User: The target is phage tail assembly chaperone G from Staphylococcaceae: MSKSITLTNQNGEQKRYHRNNIKGRQAKKGVRLSLRISALSQSTRPEDIEKVEDYLDQAEEFIVKDLYGNQFTMDEFLDGIDGNNYLEFLMLQLTGSDEDAGKGL

The starting minibinder is: SAIYIVKRILELAKEQGSNPYTFAAVIEALPALIESLQEEGKKNGTEDEVQDEIDKIVDLFDDYLDEQ

Predicted starting complex, target first:
């Protein structure tokens, strides 16, 4: 499960933020959002496209406010991640995955 | 069918109770299954039917989460 996020600021500096614990409610919401985004990500149906945009907005808010407790603003989050890897980065945070070896089981 | 596979996975997970390793395994397995179904739908030209099946899989998983 992910316990940190690294964001790049306007000066090109990387800052790493931590969260200590995930509660069961947070884990369930993160997994539910990640699954719903995955389920719709390749659909071309117009109604699914609108749904996935709404789920992405919910996921962004969940990460900034619920997971990281507003240690950074929404703008700092959205501007601090690589746009070419936005979805992959988002999904790693929702599922608690981290490239660090430090999965804190 | 994929729905049957999901039901079997969730039945096995329920036998493990609140085991965090079992929960992690379920979390990892469902996205991979969904991606495989999406690829199959593209290959066969059955994207709409596959999406309907995926929607049912998400519903089954929501029920599993509510029971945990």
């Amino acid at each position: 499960m992910s316990k940190s996020i690294t964001l790049t600021n306007q000066n090109g500096e990387q800052k790493r933020y931590h969260r200590n614990n995930i509660k069961g409610r947070q884990a369930k919401k993160g997994v539910r959002l990640s699954l719903r985004i995955s389920a719709l990500s390749q659909s071309t149906r117009p109604e699914d496209i609108e749904k996935v945009e709404d789920y992405l907005d919910q996921a962004e808010e969940f990460i900034v406010k619920d997971l990281y407790g507003n240690q950074f603003t929404m703008d700092e989050f959205l501007d601090g991640i690589d746009g070419n890897n936005y979805l992959e980065f988002l999904m790693l945070q929702l599922t608690g995955s981290d490239e660090d070896a430090g999965k804190g089981l | 069918s994929a729905i049957y596979i999901v039901k079997r996975i969730l039945e096995l997970a329920k036998e493990q109770g609140s085991n965090p390793y079992t929960f992690a395994a379920v979390i990892e397995a469902l996205p991979a299954l969904i991606e495989s179904l999406q690829e199959e739908g593209k290959k066969n030209g059955t994207e709409d039917e596959v999406q309907d099946e995926i929607d049912k899989i998400v519903d089954l998983f929501d029920d599993y989460l509510d029971e945990q």

Model: All the structures and effects on binding described here come from computation, not experiment.

User: What do the binder mutations Q51->W and Q68->D do?

Model: The variant scores below the starting design. Q51, in helix 3, hydrogen-bonds to the backbone of target A39 and rests against S43 and R45, while terminal Q68 only grazes target K28. A bulky tryptophan may not fit that polar site, but the variant has no reliable pose to show it.

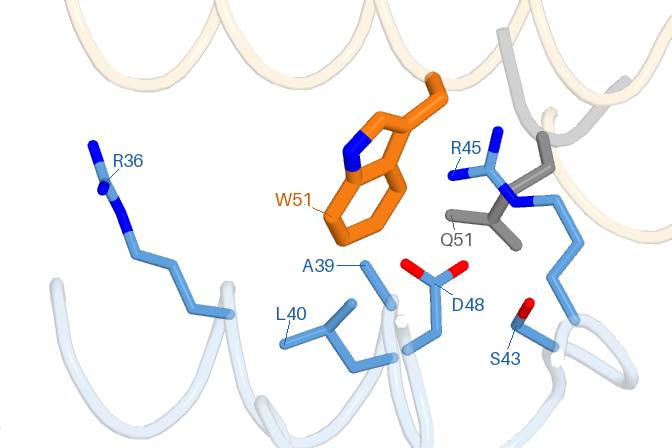
Q51->W near target A39, S43 and R45, with the old side chain gray, the new one orange and target residues blue. Each close-up shows one of several predicted models, with close polar atoms joined by dashes; the text counts only contacts that most of the models share.

User: And D62->G with L65->M?

Model: Computed binding goes down, and the pose is uncertain. In helix 3, D62 forms salt bridges with target R32 and R36, and L65 lies against R32. Glycine gives up those bridges and tends to loosen a helix, though methionine could also contribute.

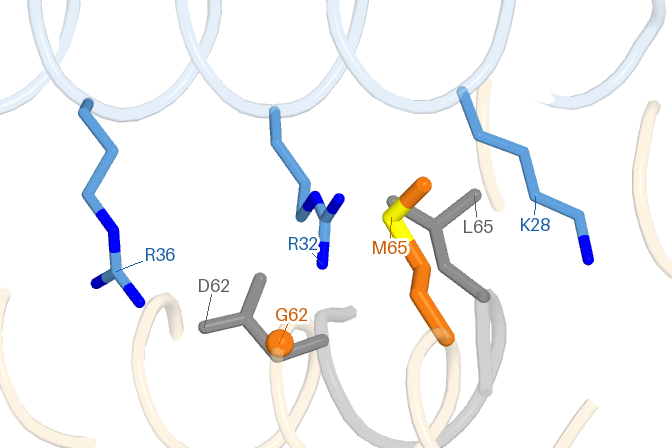
D62->G and L65->M with target K28, R32 and R36.

User: What about F61->L and D62->Q?

Model: This scores level with the start, which remains the running best. L61 keeps phenylalanine's contact with target L35 but loses V31, which binder L65 now touches. Q62 has no salt bridges, yet still lies against target R32 and hydrogen-bonds to its backbone. Charge at 62 therefore seems dispensable, at least in this pairing.

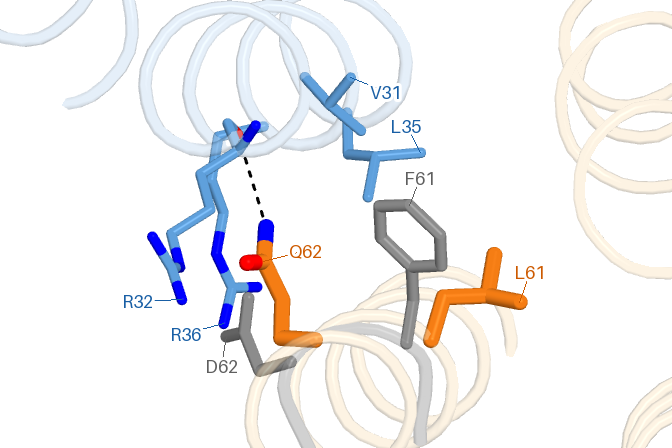
F61->L and D62->Q with target V31, R32, L35 and R36.

User: How do I54->Y, L65->E and D66->E fare?

Model: The modelled interaction gets weaker, with no dependable placement of the binder. Originally, I54 sits against target A39, L65 against R32, and D66 pairs with R32's charge. Tyrosine might crowd the alanine, or glutamate might replace leucine's packing poorly; the effects cannot be separated.

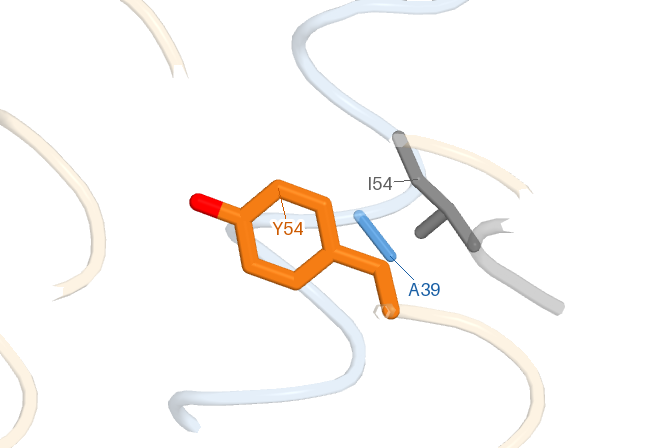
I54->Y beside target A39.

User: What happens with T22->V, I27->Y and V58->A?

Model: The variant scores above the start and becomes the running best. In helix 2, position 22 makes no lasting contact either way, and Y27 covers target V31 as isoleucine did. In helix 3, A58 keeps target R36 but lets go of L35. These contacts do not explain the gain.

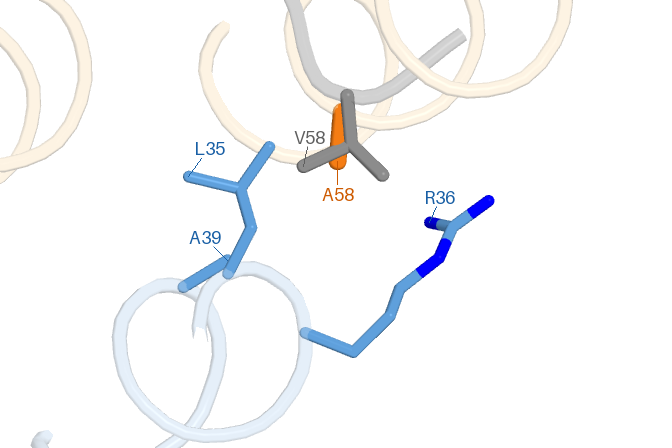
V58->A with target L35, R36 and A39.

User: On that background, what about A24->Y and D55->N?

Model: Computed binding goes up, so both are carried forward. Y24 brushes target A27 and V31, where alanine had no steady contact. D55 formed a salt bridge with target R45 but also sat near the target's negative D48. Neutral asparagine gives up the bridge and removes the repulsion, possibly a worthwhile trade. Binder Q38 also gains a hydrogen bond to target Q42.

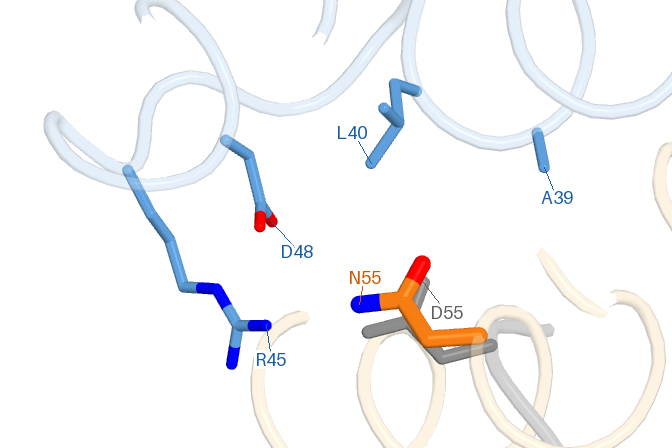
D55->N with target A39, L40, R45 and D48.

User: And K42->N with L65->W?

Model: This is expected to be a much weaker binder than the running best. The shorter N42 loses lysine's hydrogen bond to target Q42. W65 lies against target K28 and R32, but the backbone bond from 65 to K28 disappears. Binder Q38 and Q68 lose hydrogen bonds too, and D62 its packing on R32, suggesting both ends of the interface are disturbed.

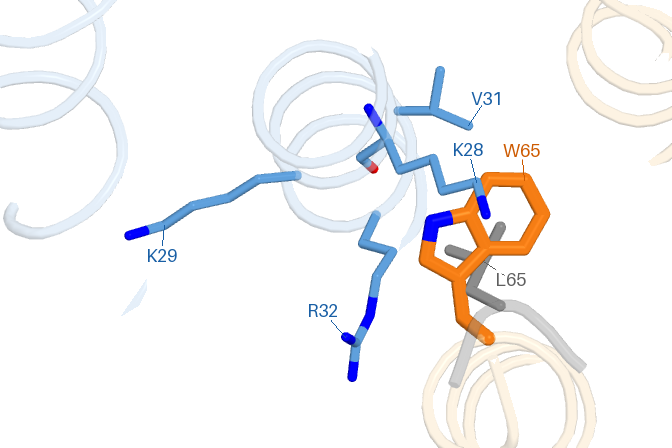
L65->W with target K28, K29, V31 and R32.

User: What do L30->A and A58->K do?

Model: The variant scores far below the running best and has no trustworthy pose. L30, in helix 2, presses on target L35, and A58 on R36. Plausibly, alanine leaves a gap in the hydrophobic patch, while lysine brings bulk and positive charge up against an arginine.

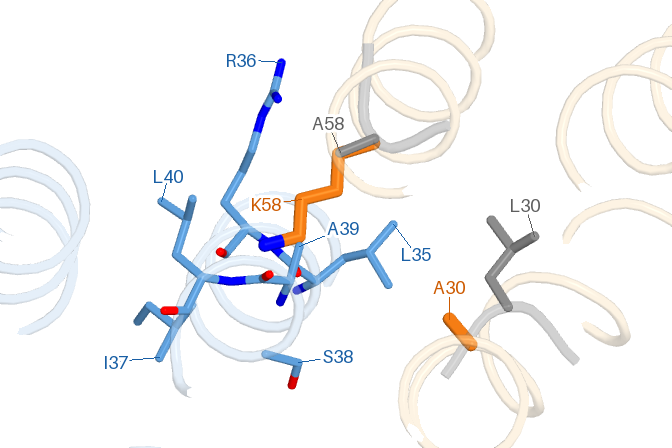
L30->A and A58->K, laid onto the earlier design's pose, near target L35, R36 and A39.

User: How about D62->W and L65->Q?

Model: By the model, it is much less likely to bind. Tryptophan cannot reproduce D62's salt bridges to target R32 and R36, and glutamine replaces the leucine against R32. Since Q62 was tolerated, bulk or the loss of leucine may matter more than charge, but the new contacts are unresolved.

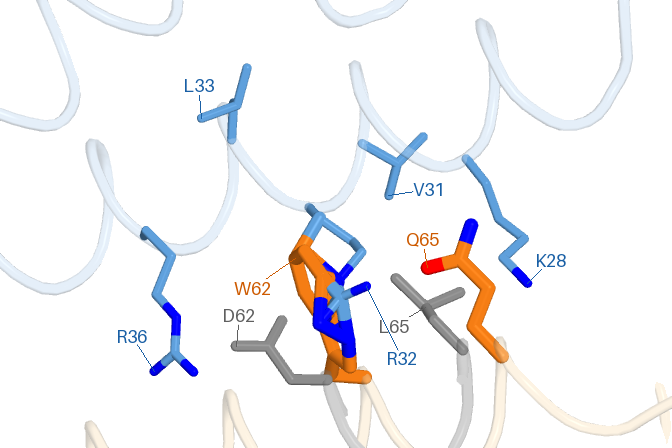
D62->W and L65->Q with target K28, R32 and R36.

User: And D52->W with L65->D?

Model: Computed binding drops sharply, leaving no convincing pose. Tryptophan removes the salt bridge from D52, in helix 3, to target R45. D65 might seem to suit target K28 and R32, but it lacks leucine's nonpolar surface for resting along the arginine's carbon chain. Either loss could be responsible.

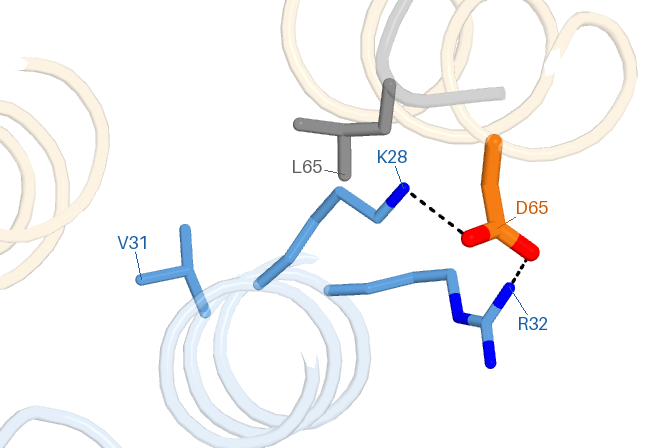
L65->D with target K28, V31 and R32.

User: What about Y27->F and Q68->M?

Model: The modelled interaction is essentially unchanged, and neither is kept. F27 retains contact with target V31 and T95 but lacks tyrosine's hydrogen bond to S34. M68 loses a backbone bond to target K28, while binder L65 picks up V31. Neither hydrogen bond appears essential.

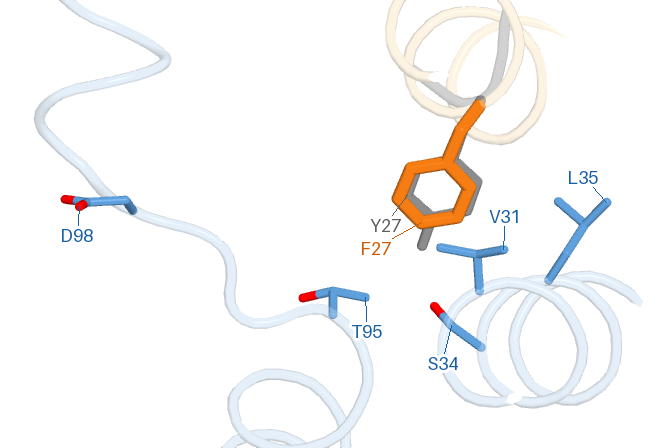
Y27->F with target V31, S34, L35 and T95.

User: How do A13->G, Q38->R and K42->R fare?

Model: They score far below the running best. R38 trades its hydrogen bond with target Q42 for one to A39's backbone, and R42 makes no steady contact. Binder P31 and I34 lose target L35, and I34 also loses A39. Position 13 is off the interface, but glycine could destabilize helix 1 and shift the packing indirectly.

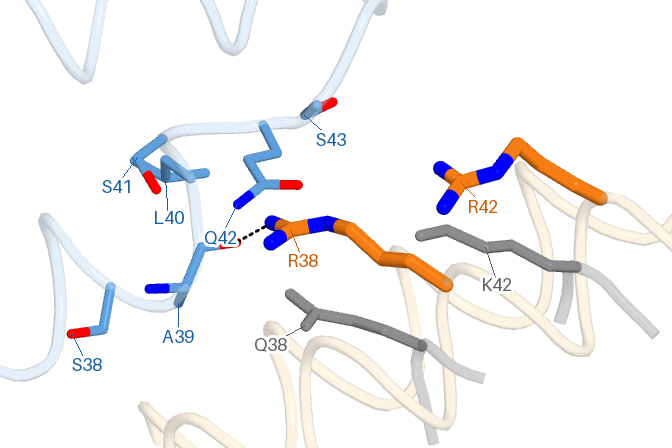
Q38->R and K42->R with target S38, A39 and Q42.

User: What happens with F23->D and D62->S?

Model: The modelled interaction gets much weaker, and the binder's position is uncertain. F23, in helix 2, covers target V31, a nonpolar surface ill suited to aspartate. Serine is uncharged and probably too short to replace D62's contacts with target R32 and R36.

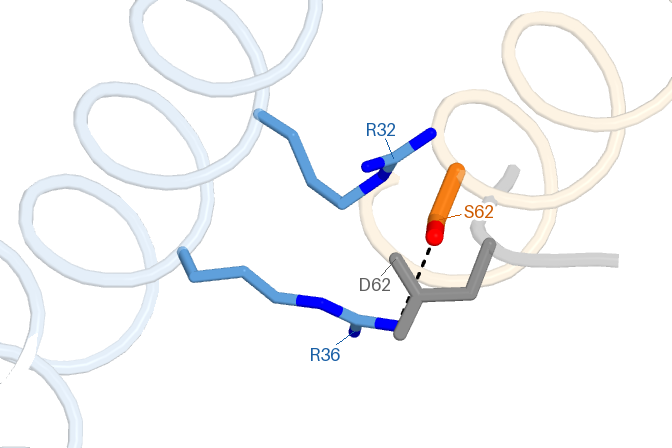
D62->S with target R32 and R36.

User: And D62->S paired with E39->R?

Model: This is also expected to be a much weaker binder, again without a reliable pose. Binder E39 has no steady target contact, so suspicion falls on the serine shared by both variants. Still, reversing a charge beside an arginine-rich target could do its own damage.

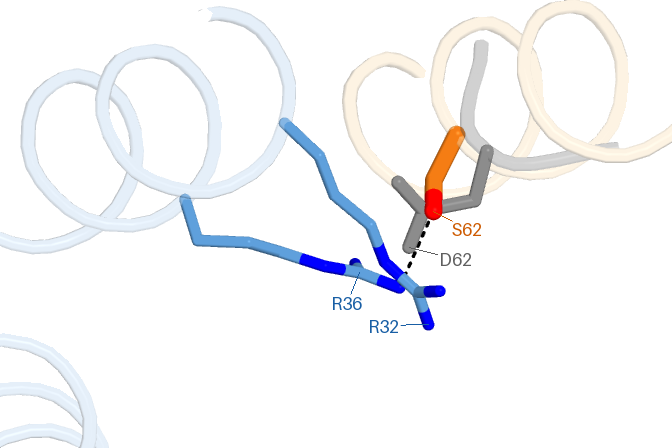
D62->S beside target R32 and R36.

User: What about P31->L and K42->R?

Model: Computed binding goes up greatly, making this the running best. L31 meets target L35 as proline did, and R42 keeps lysine's hydrogen bond to target Q42. Binder F23 gains target A27 and K28, and Y24 settles onto V31. Removing a proline may let helix 2 lie better along the target, though leucine's effect is not isolated. R42 was in an earlier variant that scored poorly, so its value is unclear.

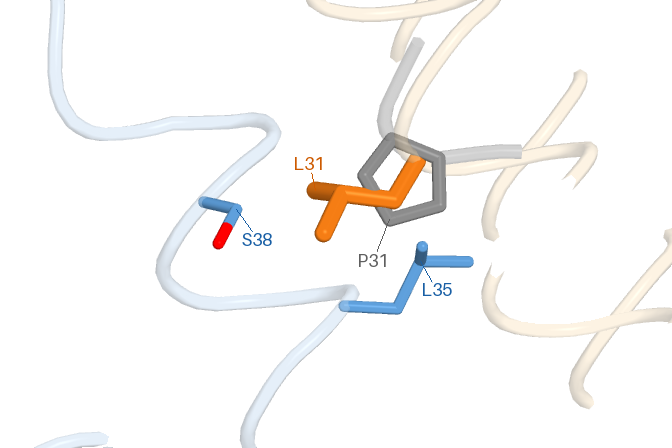
P31->L with target L35 and S38.

User: And K14->R with I57->V?

Model: The variant scores about even with the running best and is set aside. Neither position, in helices 1 and 3, holds a target contact before or after, and both mutations preserve the side chain's character.

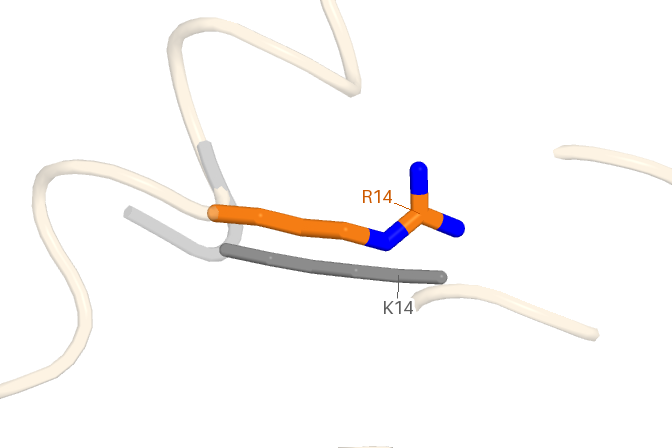
K14->R, with no target residue close enough to draw.

User: What do Y27->H and Q51->E do?

Model: The model makes this variant much less likely to bind. H27 keeps the hydrogen bond to target S34 and touches V31 and L35, but no longer packs against S34 or T95. E51 loses the bond to target A39's backbone, lacking an amide to donate it, and puts negative charge near target D48. Binder D62 also loses its backbone bond to R32. Reduced packing and repulsion may both contribute.

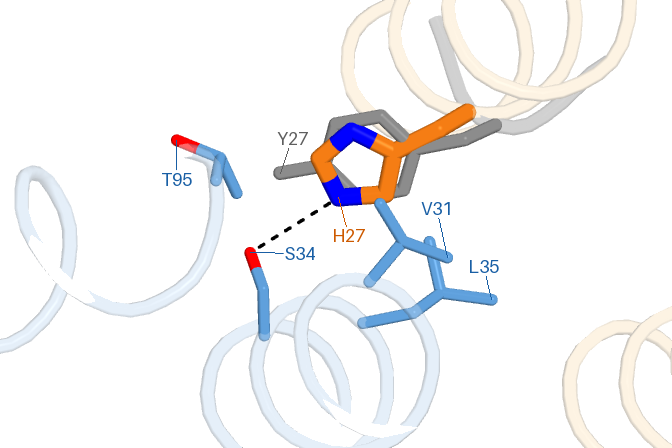
Y27->H with target V31, S34, L35 and T95.

User: How about Q38->R with I57->V?

Model: Computed binding holds steady, so the running best stays. R38 keeps a hydrogen bond to target S38's backbone and adds one to A39's, but both it and binder R42 lose their bonds to target Q42. V57 remains out of contact. Arginine thus seems tolerable at 38, and is unlikely to explain the earlier drop alone.

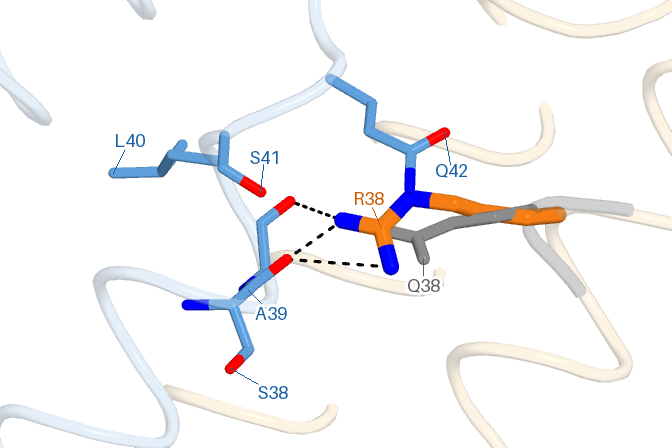
Q38->R with target S38, A39 and Q42.

User: Which design is best overall, and what does this target want?

Model: The best carries T22->V, A24->Y, I27->Y, P31->L, K42->R, D55->N and V58->A, and is expected to be a much stronger binder than the start: SAIYIVKRILELAKEQGSNPYVFYAVYEALLALIESLQEEGRKNGTEDEVQDEINKIADLFDDYLDEQ

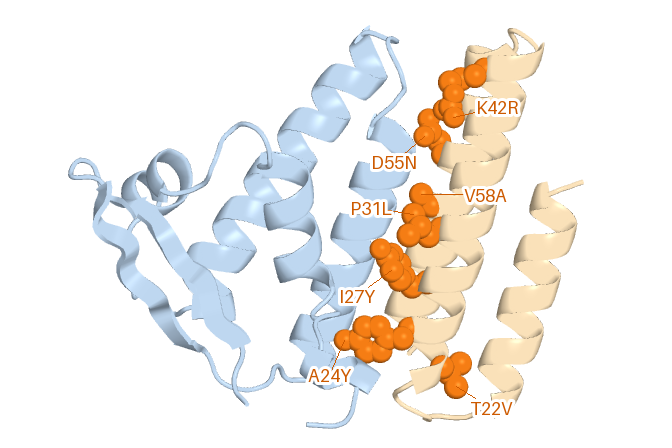
The whole final complex, with the target pale blue, the binder pale orange and side chains that differ from the start as orange spheres.

The predictions favor a hydrophobic face over target V31, L35 and A39: aromatics at binder 23, 24 and 27, aliphatic side chains at 30, 31, 34 and 54, and phenylalanine or leucine at 61. Around it, they favor acidic residues facing the target's arginines, with binder D52 at R45, D59 and D62 at R36, and D62 and D66 at R32, although glutamine can serve at 62. Near target D48, they favor neutral amides at binder 51 and 55. Long polar side chains at 38 and 42 suit the region around target Q42, alanine suits 58, and leucine is best kept at 65, since every variant replacing it scored lower.

They disfavor acids near target D48 or V31, lysine against R36, proline at binder 31, and very small or bulky residues at 62. Because the mutations came in groups, these single-position preferences remain inferences.